The target is gluconokinase from Lipomycetaceae.

Target sequence: MSHSYTVWVVAGPAGCGKTTVAEFLSKELDAPYVEGDSLHSAENIHKMSIGIALTDDDREPWLKKIVPETFHSIKAQSKPEGQHYGIVTCSALKKKYRDVIRASIRELRDRYGVSVGVRFLFMSMDEEVLLERVRGRQGHYMKESMVASQLRIQELPTVSEIDSVYLNVTHKTPDEVNKLAMQAVRSLP

Starting nanobody (VHH), numbered sequentially along the chain: QVQLVESGGGLVQPGGSLRLSCAASGFIFVIRGMNWVRQPPGKGLEWVSGINGPGIETVYADSVEGRFTIIRDNDKKMVYLQMTSLKTEDTAVYYCAKDEDSDGSFGGFDFDHEGQGTQVTVSS

This is the structural model for those sequences.
Amino acid sequence: MSHSYTVWVVAGPAGCGKTTVAEFLSKELDAPYVEGDSLHSAENIHKMSIGIALTDDDREPWLKKIVPETFHSIKAQSKPEGQHYGIVTCSALKKKYRDVIRASIRELRDRYGVSVGVRFLFMSMDEEVLLERVRGRQGHYMKESMVASQLRIQELPTVSEIDSVYLNVTHKTPDEVNKLAMQAVRSLP
Amino acid sequence: QVQLVESGGGLVQPGGSLRLSCAASGFIFVIRGMNWVRQPPGKGLEWVSGINGPGIETVYADSVEGRFTIIRDNDKKMVYLQMTSLKTEDTAVYYCAKDEDSDGSFGGFDFDHEGQGTQVTVSS
């Protein structure tokens, strides 16, 4: 049996439980977990530290690291033949960001001659339910809902994004979300 | 490994002041929103305050706004909660909490890590 490498990007707006799902998948698949924010350059970290928003030019070098760095973590495990997985978190809210990540796969294949794929698990929730959850908290009201802002700017996977599974976490417990996340992984080997 | 260590709790009279500290390690501190949450006796967790990575934007629960101030020191990787005009209802274990993601720094919605907590008791 040949080696097959698949990097799963756990994507979507903040607050949808990406870290919980990524840790669950890492355990269930015996896969390394890479936190995507850890891959930012010192320049990007500095800009963010002084309140300057990153541009798409700032993001591009970072996005290009997402798959290769995760792939290298898989290789470091030195497992025998079969399917090998790596898990990485990255919001990847817009299709153009996901396309940069996809393009990094071609460069990896060309440079190293390896069979590697990328998949996206895009997590999100209904805005109506977000508002209901915020109002239902014990006296807890945010002056501004940042999650609602991200829900408005996000670009859900399109029909042409055949490497992607959309997971709506609305009204689901963490255990239910984890189960659905694992089903998504099994559906796109 | 992410570690958050709270300190500075204690016994204080109503109307008093107290400053809580949280030492953070194991993640890129400056790009993560940080929060204080509390657990009053016999109750669940309630969110108190949040601060974005740069320390420019702060948010407070209505019950503490005007009395509490959240501050961060990115060089020392510290978060503080300056509490004034303390009331008996502020009695709780206070926890420092890290936001899940750097993209949406805001208060109190979904944390992925919390510390061990520090006890604040406000009584006569």

All structures and binding outcomes described here are computed rather than measured.

## Design 1: position 31

The first mutation is I to R at position 31 of the binder, and its predicted effect is a looser hold on the target. Binder I31 lies against I45 and M48, two nonpolar residues on a target helix, whereas the arginine variant cannot be placed on the target with confidence. A long, charged side chain probably suits this hydrophobic patch poorly. The starting sequence remains the working design.

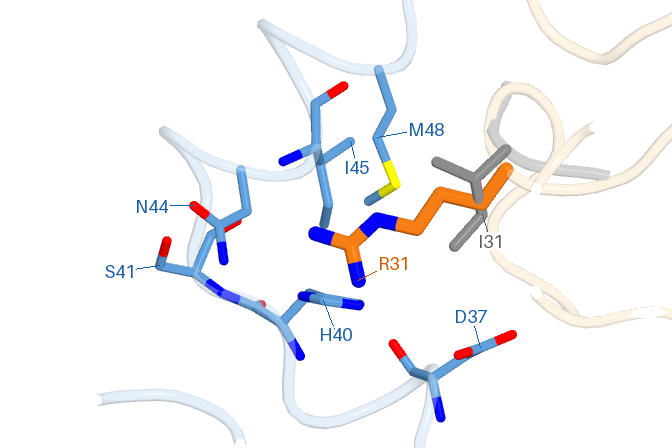
I to R at position 31 is overlaid on the earlier pose near target I45 and M48, with the old side chain gray, the new one orange and target residues blue. Dashes in these pictures mark polar contacts in a single prediction; the text goes by what most predictions agree on, which may be fewer bonds.

## Design 2: position 31

The variant with V in place of I at position 31 looks, in the prediction, like a step backward. No reliable binding arrangement emerges for it. Valine keeps the branched, nonpolar character of isoleucine but is one carbon smaller, which suggests that packing against target I45 and M48 depends on reach as well as hydrophobicity. The binder keeps I31.

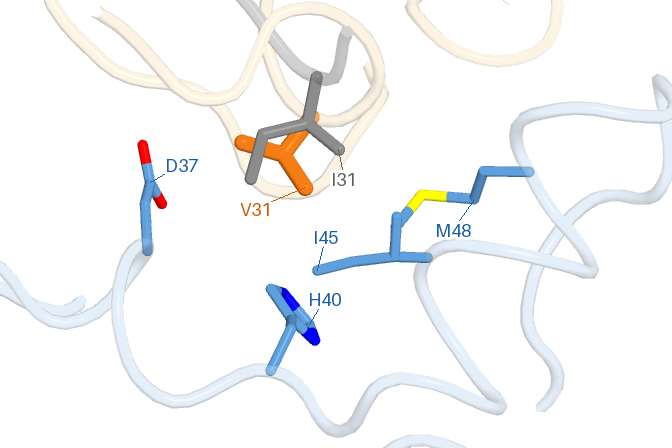
I to V at position 31 is shown with target D37, H40, I45 and M48.

## Design 3: position 32

With R to K at position 32, predicted binding worsens. Binder R32 forms salt bridges with target E35 and D37, while the placement of the lysine variant is uncertain. Since the positive charge is conserved, the loss may reflect arginine's broad guanidinium group, which can span neighbouring carboxylates more readily than lysine's amine. The mutation is dropped.

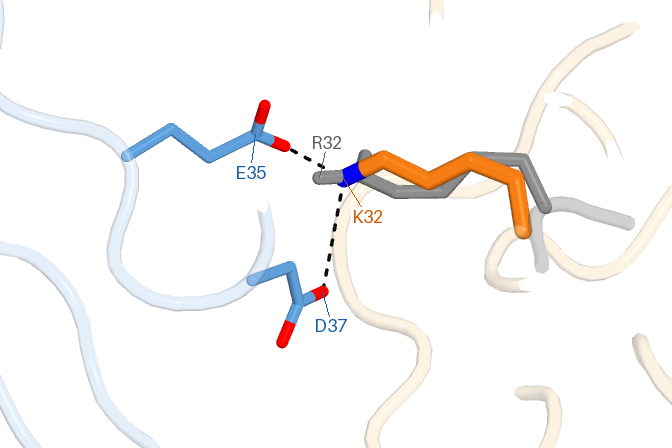
R to K at position 32 is shown with target E35 and D37.

## Design 4: position 100

The variant carrying E to D at position 100 is predicted to bind about as strongly as the working design. E100, in the binder's third hypervariable loop (CDR3), hydrogen-bonds to the backbone of target G15, G17, K18 and T19, where a glycine-rich loop enters a helix. The shorter D100 shows only a hydrogen bond from its own backbone to target T19. The contacts do not explain why this costs so little, although the retained negative charge may help. E100 stays in the working design.

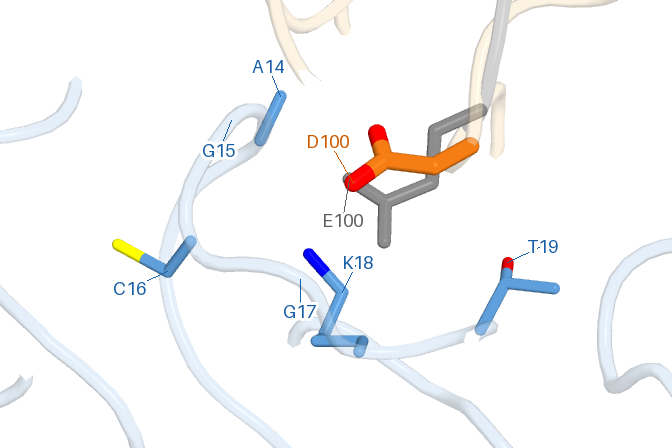
E to D at position 100 is shown beside the target segment from A14 to T19.

## Design 5: positions 105 and 106

After S to P at position 105 and F to I at position 106, modelled binding strength rises sharply. Binder S105 only grazes target M146, whereas P105 packs against both M146 and Q150; I106 preserves the contact that F106 makes with M146. The binder also shifts, so that its S102 rests on target D37, its D110 rests on target G17, and its G108 forms a backbone-to-backbone hydrogen bond with target G15.

Proline adds nonpolar surface and may stiffen CDR3 in a favorable shape, but neither mutation is tested alone, so the gain belongs to the pair. Both enter the working design.

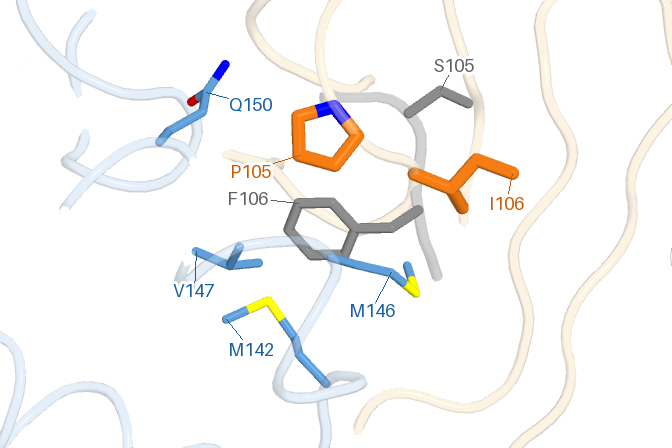
S to P at position 105 and F to I at position 106 are shown with target M142, M146, V147 and Q150.

## Design 6: positions 101 and 110

Combining D to N at position 101 with D to G at position 110 yields a binder expected to grip less firmly than the working design. Binder N101 still contacts target A14 and S91, but a hydrogen bond replaces the salt bridge from D101 to target K18. Binder D110 packs against target G17 and hydrogen-bonds to T20, whereas G110 merely brushes G15. The pose shifts, and binder E100 loses its contacts with target A14 and C16. Either missing carboxylate could be responsible, and both aspartates are retained.

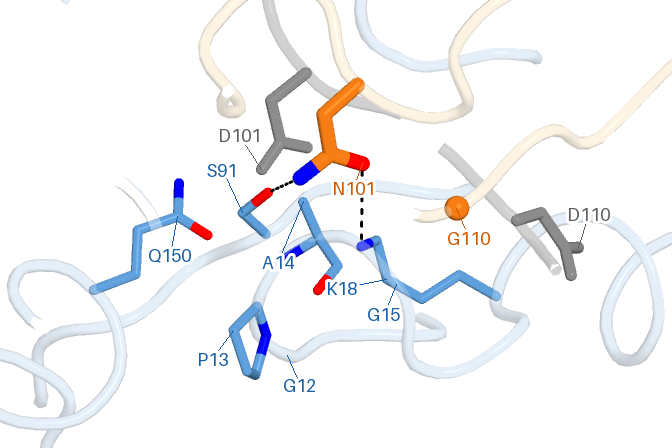
D to N at position 101 and D to G at position 110 are shown with target A14, G15, K18 and S91.

## Design 7: position 32

The mutation here is R to D at position 32, and the computed hold on the target is far looser. The salt bridges of binder R32 to target E35 and D37 give way to a complex with no dependable pose. An aspartate would face those acidic residues with a charge of the same sign, making repulsion a likely cause. The binder keeps R32.

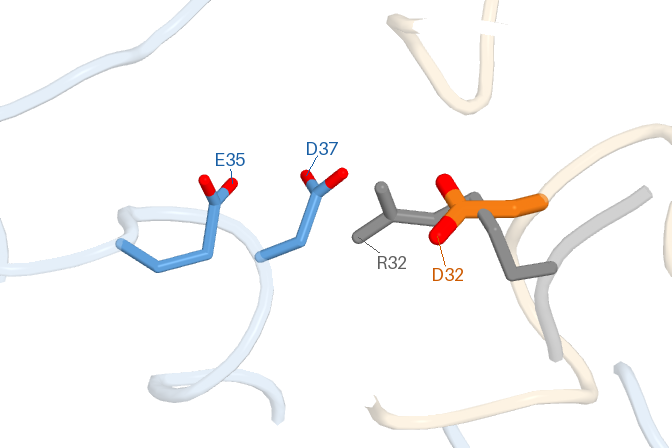
R to D at position 32 is shown with target E35 and D37.

## Design 8: position 100

The mutant with E to Q at position 100 looks like a large setback for predicted binding. In the working design, binder E100 hydrogen-bonds along the target backbone from G15 to T19 and forms a salt bridge with K18. Of these polar contacts, Q100 keeps only the bond to the K18 backbone, and the binder shifts, breaking the salt bridge between its D103 and target R59.

Glutamine preserves length and removes charge, whereas the aspartate tolerated in the starting sequence does the reverse. Negative charge therefore seems the more important property, as might be expected where backbone amides cluster at the start of a helix. E100 is retained.

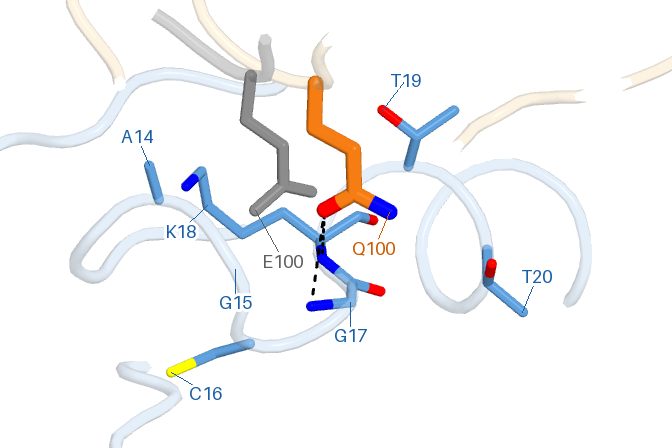
E to Q at position 100 is shown beside the target segment from A14 to T20.

## Design 9: position 109

With F to L at position 109, computed binding weakens. Binder F109 makes only glancing contact with target G15 in the working design, and L109 has no consistent partner. Nearby, binder G108 loses its hydrogen bond to target G15, and binder E100 and D110 each lose a contact with target G17, although binder D112 gains contacts with target T20. The aromatic ring may therefore act indirectly, by supporting the shape of CDR3. F109 stays.

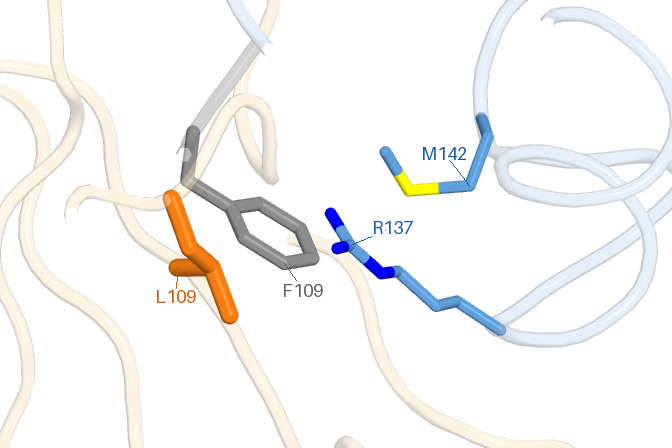
F to L at position 109 is shown with target R137 and M142.

## Design 10: position 107

The variant carrying G to Y at position 107 is predicted to bind much less strongly than the working design. Binder G107 lightly touches target M142, M146 and V147, yet the larger tyrosine finds no lasting contact. The hydrogen bonds from binder G108 to target G15 and from binder E100 to target C16 also disappear. Glycine plausibly allows a close approach or a backbone turn that a bulky residue disturbs, and it is kept.

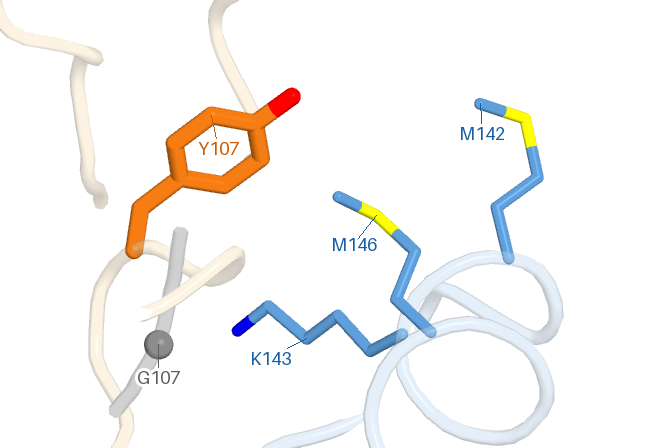
G to Y at position 107 is shown with target M142, K143 and M146.

## Design 11: position 102

After S to H at position 102, modelled affinity falls steeply. Binder H102 keeps serine's hydrogen bonds to target D37 and its packing against D37 and M48, and additionally reaches target W62. However, the binder moves: its E100 loses target A14 and C16, and its P105 loses target Q150, while a salt bridge forms between binder E57 and target K143. The imidazole ring may be too large to fit without displacing the rest of the loop. The working design is unchanged.

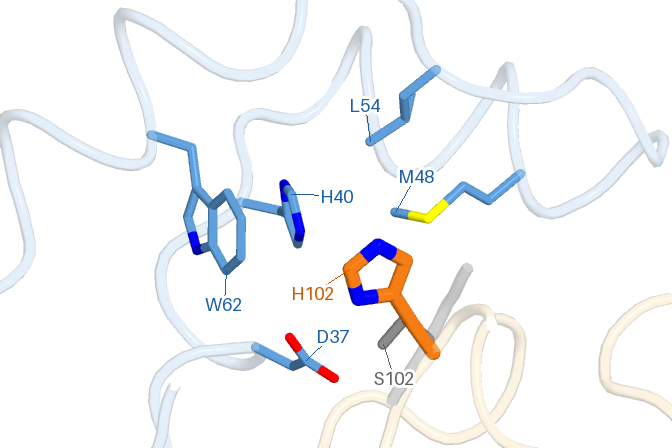
S to H at position 102 is shown with target D37, M48 and W62.

## Design 12: position 108

G to E at position 108 yields a binder whose predicted grip is much weaker. Binder E108 packs against target A14 and V147, but the backbone hydrogen bond from G108 to target G15 is gone. Binder D110 also loses contact with target G17 and the T20 backbone. The new packing apparently cannot compensate for the close backbone approach that glycine permits, and G108 is retained.

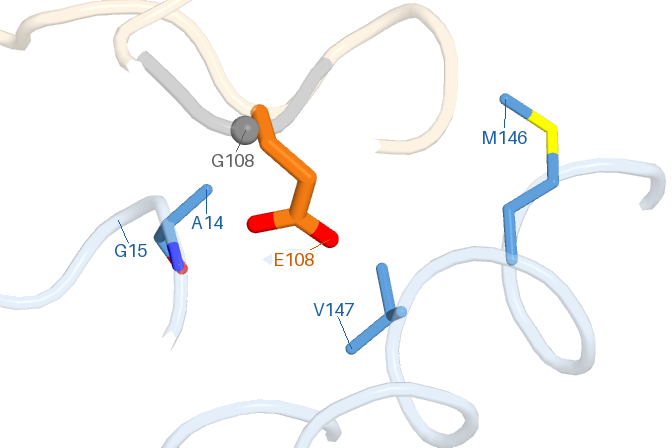
G to E at position 108 is shown with target A14, G15, M146 and V147.

## Design 13: positions 107 and 110

This design pairs G to Q at position 107 with D to G at position 110, and the predicted hold is looser. Binder Q107 only skims target A14, G15 and Q150, while G110 gives up the aspartate's contacts with target G17 and T20. As in design 6, which shares the mutation at position 110, the pose shifts and binder E100 loses target A14 and C16. The parallel suggests a role for D110 without isolating it. Neither mutation is carried forward.

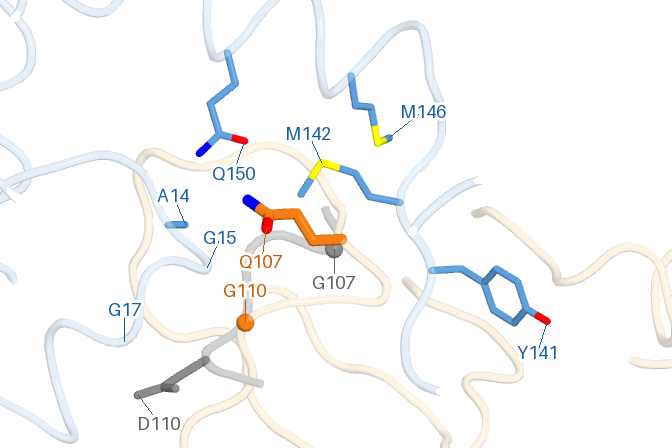
G to Q at position 107 and D to G at position 110 are shown with target A14, G15, G17, M146 and Q150.

## Design 14: positions 105 and 112

Together, P to E at position 105 and D to F at position 112 look like a long step backward in the model. Binder P105 sits against target M146 and Q150, and binder D112 against target P174, but the double mutant has no trustworthy placement. Losing the proline's rigidity, setting a charge beside methionine or adding a bulky ring could each contribute, and the result cannot separate them. Both mutations are dropped.

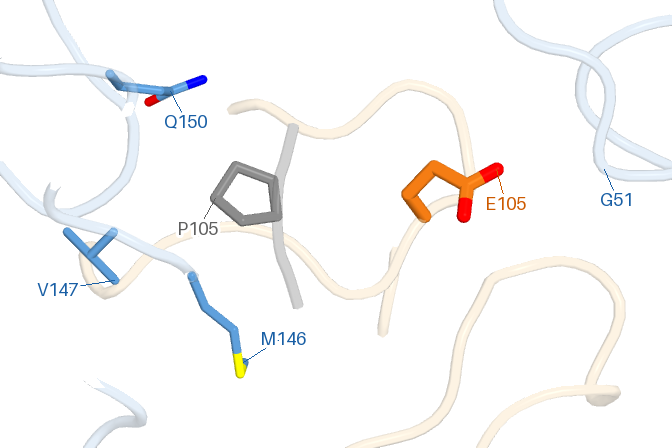
P to E at position 105 is overlaid on the earlier pose near target M146, V147 and Q150.

## Design 15: position 102

With S to A at position 102, predicted binding improves. Binder A102 lacks serine's side-chain hydrogen bond to target D37 but keeps the backbone one, along with the packing against D37 and M48. Elsewhere, binder I106 loses contact with target M146, so the contacts alone do not account for the gain. Read alongside the histidine result, it suggests a confined site that suits a small residue, where the hydroxyl may not repay the cost of shedding water. A102 joins the working design.

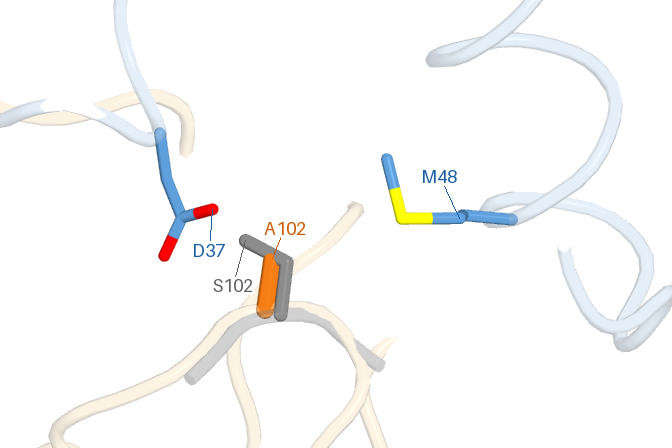
S to A at position 102 is shown with target D37 and M48.

## Design 16: position 53

The variant carrying G to A at position 53 is expected to bind more strongly than the working design. G53, in the binder's second hypervariable loop, has no persistent target contact, and A53 only just reaches target M48 and S49. Further away, binder W47 exchanges target M142 for V134, R135 and G136, and binder D101 loses a hydrogen bond to the target A14 backbone. The methyl group may steady its loop or adjust how the binder sits, since its direct contacts seem too faint to explain the gain. A53 is carried forward.

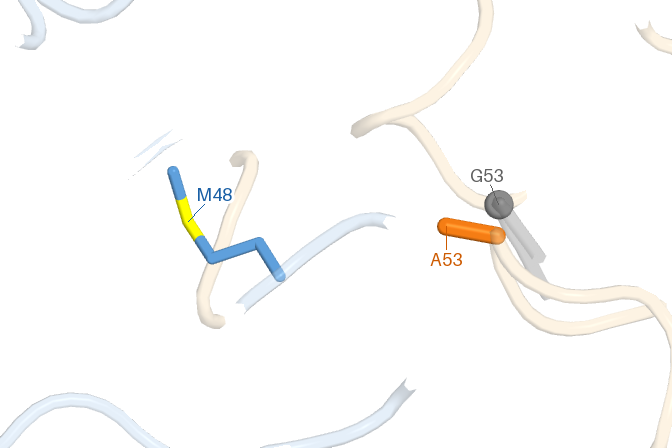
G to A at position 53 is shown with target M48.

## The final design and the target's preferences

The best design overall is design 16, which is predicted to bind far better than the starting nanobody. It carries G to A at position 53, S to A at position 102, S to P at position 105 and F to I at position 106.

Final sequence: QVQLVESGGGLVQPGGSLRLSCAASGFIFVIRGMNWVRQPPGKGLEWVSGINAPGIETVYADSVEGRFTIIRDNDKKMVYLQMTSLKTEDTAVYYCAKDEDADGPIGGFDFDHEGQGTQVTVSS

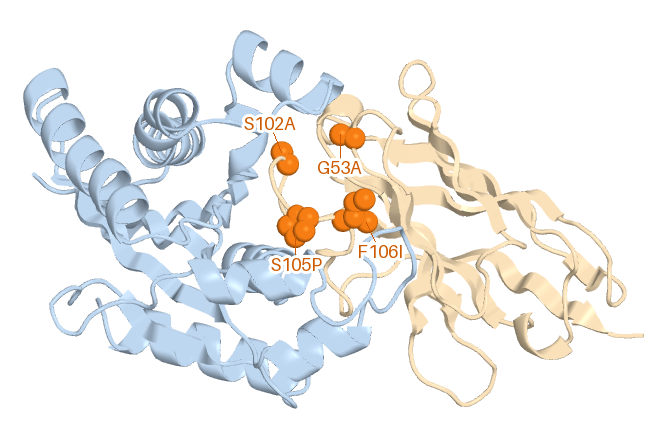
The whole final complex is shown with the target pale blue, the binder pale orange and the side chains that differ from the start as orange spheres.

The predictions favor a binder that presents acidic side chains to the target segment from A14 to T20. The clearest case is binder position 100, where aspartate is tolerated in place of glutamate but neutral glutamine is very costly. Binder D101 and D110 also appear worth keeping, although each is changed only alongside another mutation. On the neighbouring surface, the model prefers arginine at binder position 32, opposite target E35 and D37, and isoleucine at position 31, against target I45 and M48. Even the conservative replacements, lysine and valine respectively, weaken predicted binding.

Around these anchors, the predictions favor alanine at binder positions 53 and 102, the pairing of P105 with I106 near target M146, glycine at positions 107 and 108, and phenylalanine over leucine at position 109. They argue most strongly against reversing the charge at position 32, neutralizing position 100, or introducing bulky side chains at positions 102, 107 and 108, where the larger residues tried come with lost contacts elsewhere in CDR3.